# Fitting a nanobody to an Arf-GAP domain

How can one binder satisfy oily side chains, a charged carboxylate and exposed backbone at once? This site on an Arf-GAP domain-containing protein from Protostomia sets helical leucines beside loops whose polar groups need new partners when water is displaced.

Target: MAAREKTRDELDMQTLRELASLPANKFCFDCGQRGTTYVNVTIGAFVCSACGGLLRGLNPPHRVKSLTVCSFTEVEMDRIKSRGNENNSTVPGQSTNAPQTNTKNPFL

Starting nanobody: EVQLVESGGGLVQAGGSLRLSCVASGIPVERSALAWYRQPPGNERDWVATIFRRTISLADSVKGRFTVSRDNAKNTLYLQMNSLEPEDTATYYCWDKLRKIWGQGTLVTVSS

All structures and outcomes here are computed predictions, untested by experiment. Numbering is sequential along each chain, and residues are the nanobody's unless assigned to the target. Each mutant is compared with the baseline, the best design so far.

## 1. R53→F, L58→T, K97→Y

Problem: What follows from R53→F and L58→T in CDR2, together with K97→Y in CDR3?

Solution: The mutant is a better predicted binder and becomes the baseline. F53 keeps the arginine's contacts with target D30 and C31 and adds target C51. Y97 trades a hydrogen bond to the target's G57 backbone for one to its N59 backbone, and lies against target L58 and N59. Position 58 makes no lasting contact either way. As the pose shifts, L98 meets target L54 and R54 leaves target F107. No single change can yet take credit.

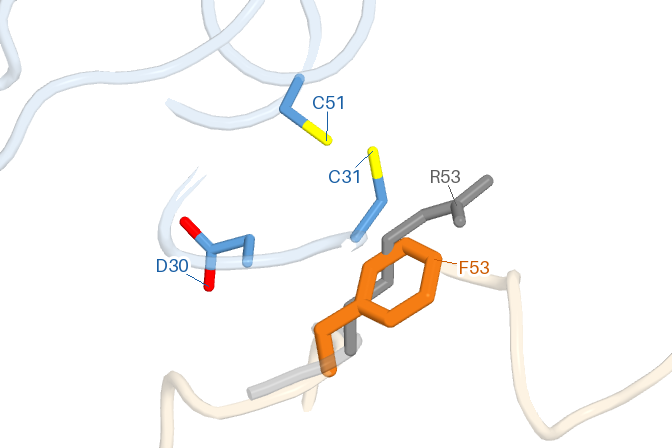
R53→F beside target D30, C31 and C51, with the old side chain gray, the new orange and the target blue. Throughout, dashed lines are the polar contacts of just the one model drawn; only those that persist from model to model count as bonds in the text.

## 2. R54→P, S57→D, Y97→S

Problem: How do R54→P and S57→D in CDR2 combine with Y97→S?

Solution: By the model, binding is far less likely, so the baseline stays. No reliable pose emerges. Proline cannot reproduce arginine's hydrogen bond to the target's F29 backbone, and serine lacks tyrosine's packing surface; either loss might matter.

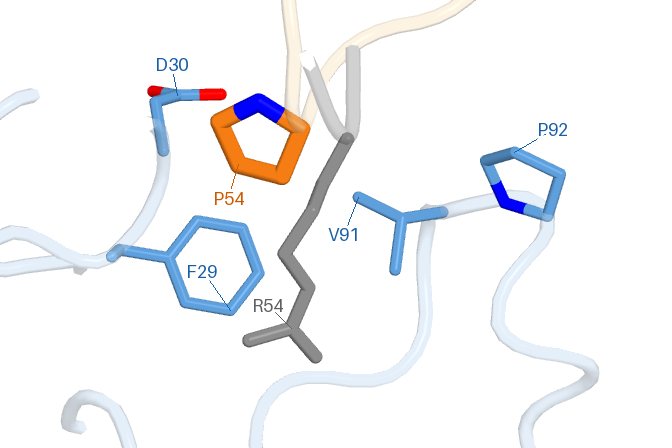
R54→P laid onto the earlier pose, near target F29 and D30.

## 3. R54→V

Problem: What does R54→V do alone?

Solution: It is predicted to destabilize the complex greatly and is dropped. Arginine rests against target F29 and bonds to its backbone, whereas valine only grazes that area in a shifted pose. A short, nonpolar side chain probably lacks the necessary reach and hydrogen-bond donors.

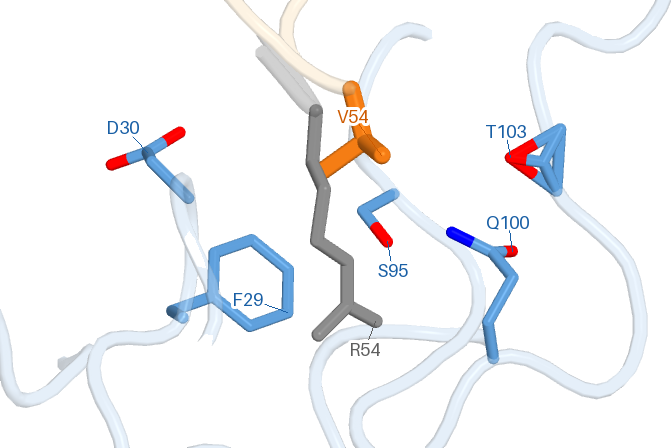
R54→V near target F29 and D30, with the old binder laid onto the new pose.

## 4. T50→S, R54→T, S57→D

Problem: What about three polar replacements in CDR2: T50→S, R54→T and S57→D?

Solution: This is a far poorer predicted binder, and the baseline stands. The model cannot place it reliably. Serine lacks a methyl group that may help T50 pack against target L58, and threonine, like valine, may be too short at 54, but these effects cannot be separated.

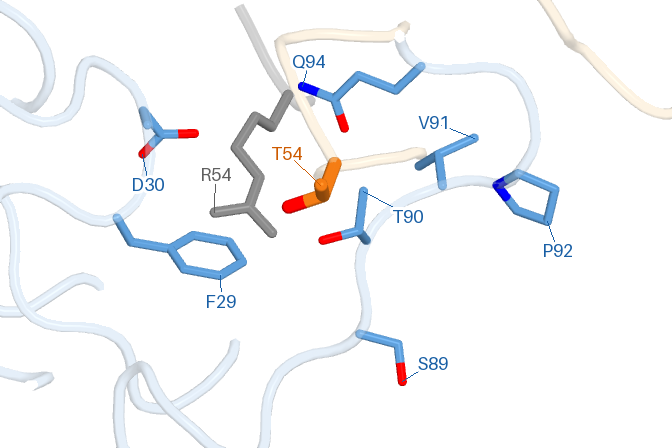
R54→T with target F29, D30, V91 and P92.

## 5. Y97→K

Problem: What happens when Y97→K restores the original CDR3 residue?

Solution: The mutant is much less likely to bind, by the model, so Y97 stays. The nanobody docks differently, with lysine just brushing target G57 and L108. This isolates tyrosine's value in the present baseline, plausibly because it both covers target L58 and N59 and bonds to the backbone there.

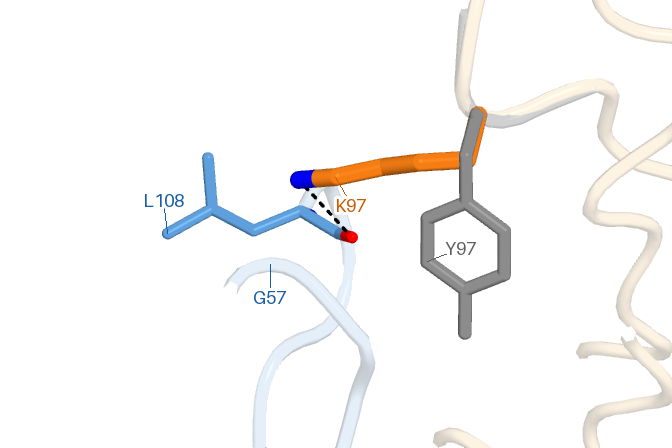
Y97→K near target G57 and L108, with the old binder laid onto the new pose.

## 6. S57→L

Problem: How does S57→L, a larger and oilier CDR2 residue, fare?

Solution: Predicted binding is about unchanged, and the baseline keeps serine. Leucine settles against target P60, which serine only skims, and the pose shifts. Added contact need not bring a net gain.

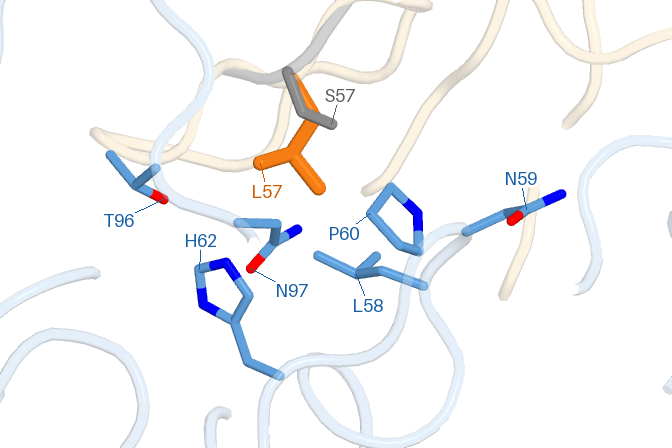
S57→L near target P60 and H62, with the old binder laid onto the new pose.

## 7. L98→Y

Problem: What comes of L98→Y, which puts another aromatic ring in CDR3?

Solution: A far poorer predicted binder results and is set aside. Leucine lies against target L54, a natural hydrophobic pairing, while the tyrosine mutant has no dependable pose. Its ring may be too bulky or its hydroxyl too polar for that spot.

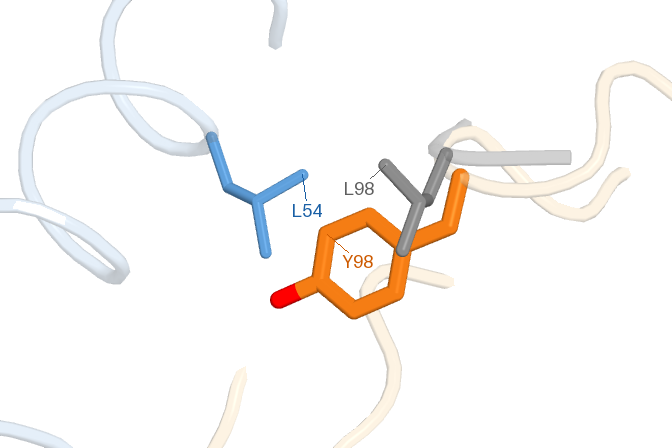
L98→Y laid onto the earlier pose, beside target L54.

## 8. I56→R

Problem: What if I56→R exchanges a hydrophobic CDR2 residue for a charged one?

Solution: The change is predicted to stabilize the complex and joins the baseline. Isoleucine sits against target P92, whereas arginine only grazes target Q94 and S95. The pose shifts, losing hydrogen bonds from framework Y37 to target N59 and from T55 to target D30. These contacts do not explain the gain.

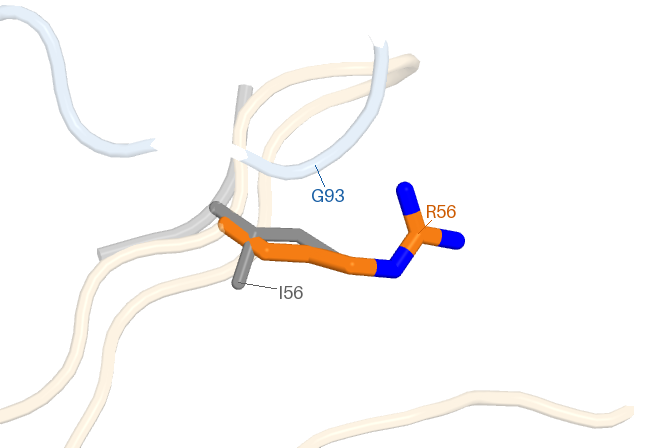
I56→R near target G93, with the old binder laid onto the new pose.

## 9. T50→R

Problem: How does arginine fare at the start of CDR2, as T50→R?

Solution: The model makes binding far less likely, so T50 remains. Threonine touches target L58 and hydrogen-bonds to the target's N59 backbone. The mutant has no trustworthy pose, suggesting that a long, charged side chain cannot reproduce this compact fit.

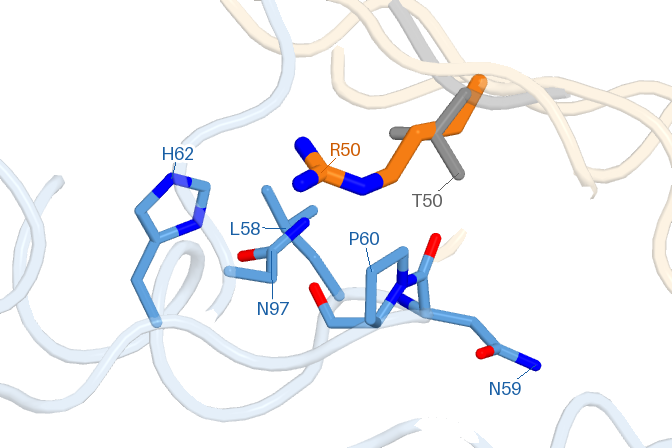
T50→R laid onto the earlier pose, near target L58, N59 and P60.

## 10. F52→Y

Problem: What does one added hydroxyl, F52→Y, do in CDR2?

Solution: It makes a poorer predicted binder and is not kept. Phenylalanine contacts target D30, C51, L54, L55 and L58. In a shifted pose, tyrosine hydrogen-bonds to target D30 and reaches target H62, but leaves target C51 and L54. The new bond apparently does not repay the lost hydrophobic packing.

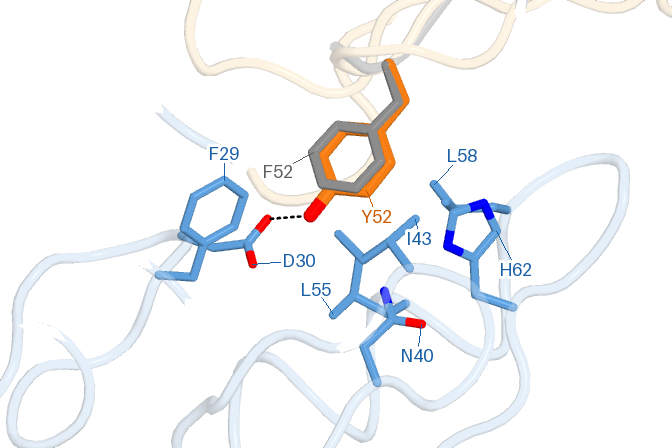
F52→Y near target D30, L55, L58 and H62, with the old binder laid onto the new pose.

## 11. S57→L

Problem: What does S57→L do in the baseline carrying R56?

Solution: Here it is predicted to destabilize the complex severely, and serine stays. Leucine again presses against target P60 and the pose shifts, so the contact does not explain the loss. The same change can behave differently once its neighbour differs.

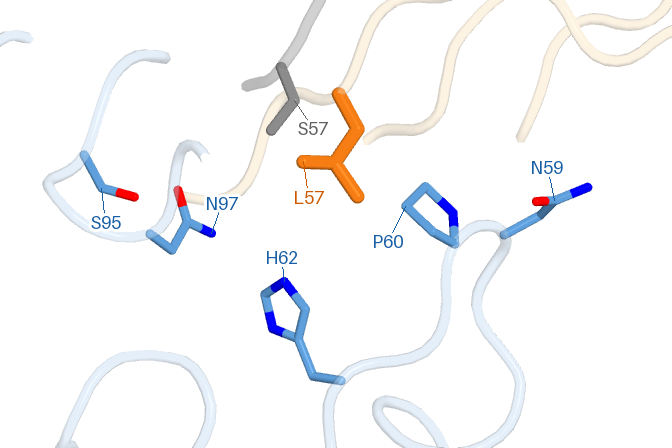
S57→L with target N59, P60 and H62.

## 12. F53→W, Y97→L, L98→R

Problem: What results from F53→W in CDR2 with Y97→L and L98→R in CDR3?

Solution: The mutant is a much poorer predicted binder, leaving the baseline in place. Its pose is uncertain. Leucine cannot supply Y97's hydrogen bond, arginine puts charge where L98 meets target L54, and tryptophan adds bulk where F53 meets target D30 and C31. Any could contribute.

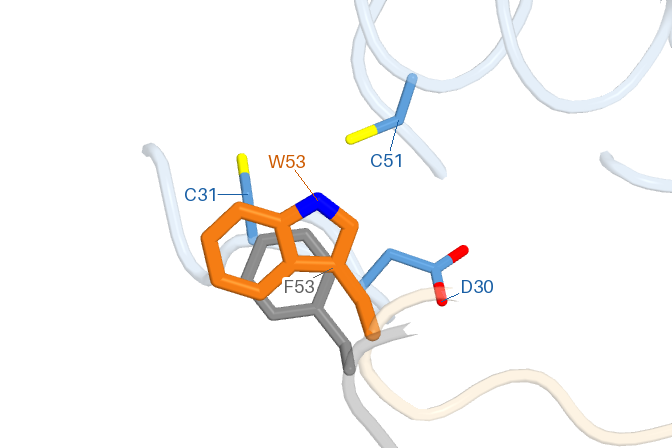
F53→W with target D30, C31 and C51.

## 13. T50→V

Problem: What happens when T50→V swaps a hydroxyl for a methyl?

Solution: Binding becomes far less likely, by the model, and threonine is retained. No convincing pose appears. Valine has nearly the same shape, so the likely cause is losing the hydroxyl's bond to the target's N59 backbone.

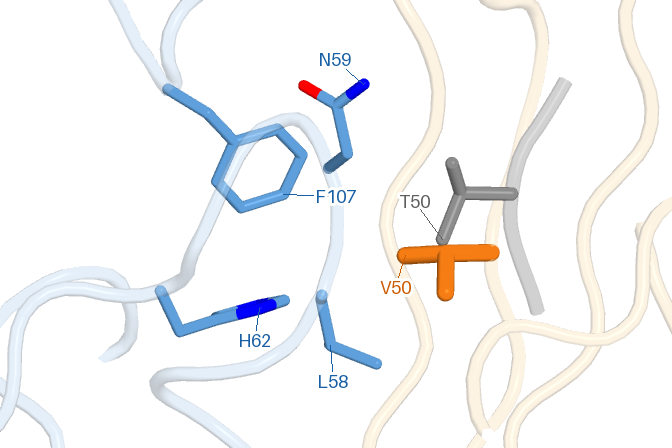
T50→V with target L58, N59 and H62.

## 14. S57→D

Problem: What does S57→D do by itself?

Solution: It yields a better predicted binder, the new baseline. Aspartate turns a glancing touch on target P60 into packing and hydrogen-bonds to target H62, a suitable partner for a carboxylate. The pose shifts: Y37 regains its bond to target N59, F53 regains target C51 and the R54 backbone bonds to target D30, while F52 leaves target L58. The earlier mutants containing D57 may have suffered from their other changes, though they also lack R56.

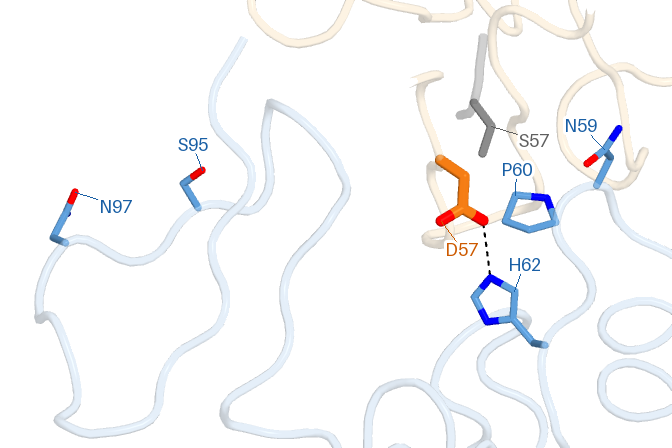
S57→D with target N59, P60 and H62.

## 15. T55→Y, D57→V, Y97→L

Problem: How do T55→Y and D57→V in CDR2 fare alongside Y97→L?

Solution: Together they are predicted to destabilize the complex greatly, and none is kept. The model finds no reliable arrangement. The replaced side chains hydrogen-bond to target D30, H62 and N59 respectively, so lost polar pairing is a plausible cause.

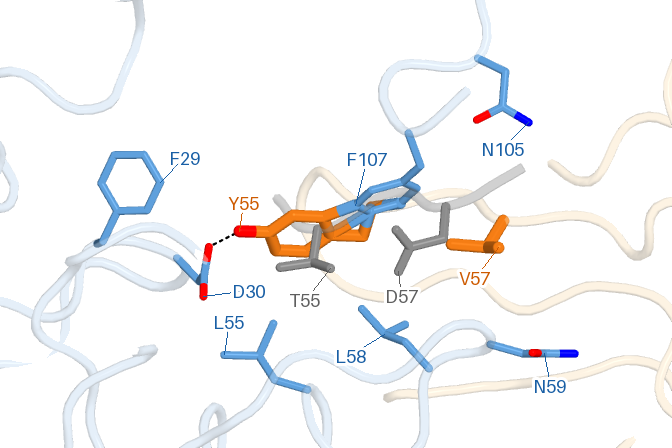
T55→Y and D57→V with target D30, L55, L58 and N59.

## 16. D57→P

Problem: What if D57→P stiffens CDR2?

Solution: The result is a far poorer predicted binder, so D57 stays. No clear pose survives. Proline lacks the carboxylate that pairs with target H62, and its ring may also distort the nanobody's backbone.

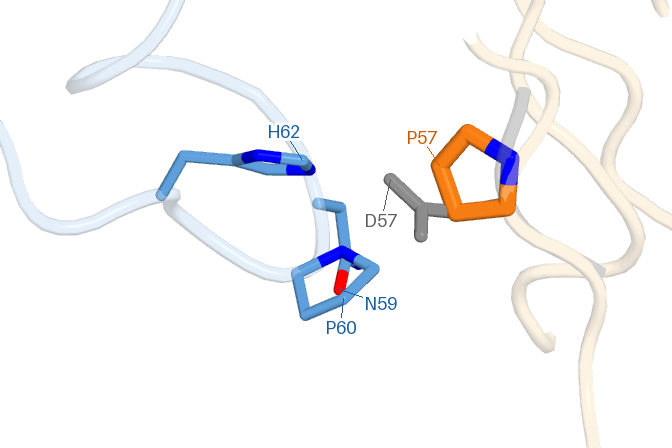
D57→P laid onto the earlier pose, near target N59, P60 and H62.

## 17. A33→D, F52→V, D57→N

Problem: What follows from A33→D in CDR1 with F52→V and D57→N in CDR2?

Solution: By the model, this mutant is much less likely to bind, and the baseline holds. Its placement is unresolved. Aspartate adds charge where alanine skims target L58, valine offers the target's helical residues less surface than phenylalanine, and asparagine removes the charge beside target H62. Their separate shares are unknown.

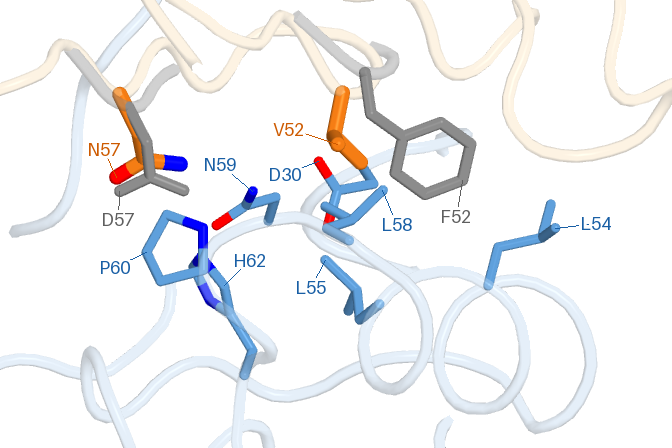
F52→V and D57→N with target L54, L55, P60 and H62.

## What this target wants

The best design is mutant 14, a far better predicted binder than the start, with a confidently modelled interface. It carries R53→F, I56→R, S57→D, L58→T and K97→Y.

Final nanobody: EVQLVESGGGLVQAGGSLRLSCVASGIPVERSALAWYRQPPGNERDWVATIFFRTRDTADSVKGRFTVSRDNAKNTLYLQMNSLEPEDTATYYCWDYLRKIWGQGTLVTVSS

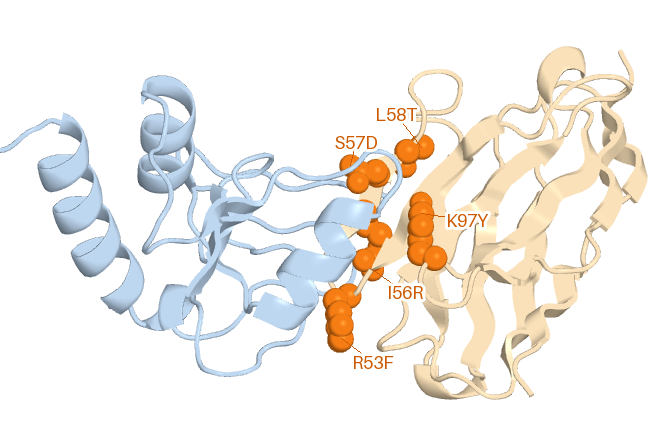
The final complex, with the target pale blue, the binder pale orange and side chains that differ from the start as orange spheres.

The predictions favor hydrophobic cover for the target's helical residues: phenylalanine at 52 over target C51, L54 and L55, and leucine at 98 against target L54. F53 extends this cover, though its own contribution is never isolated.

For the target's loops, they favor well-placed polar groups. Threonine at 50 and tyrosine at 97 each combine packing on target L58 with a bond to the target's N59 backbone, and framework Y37 and W47 also engage that asparagine. A long arginine at 54 lies against target F29, T55 bonds to target D30, and aspartate at 57 pairs with target H62. Arginine is preferred to isoleucine at 56 for unclear reasons, and ends up against target P92.

The model disfavors removing the hydroxyl at 50, shortening 54, returning 97 to lysine, placing tyrosine at 52 or 98, and putting leucine or proline at 57 beside R56.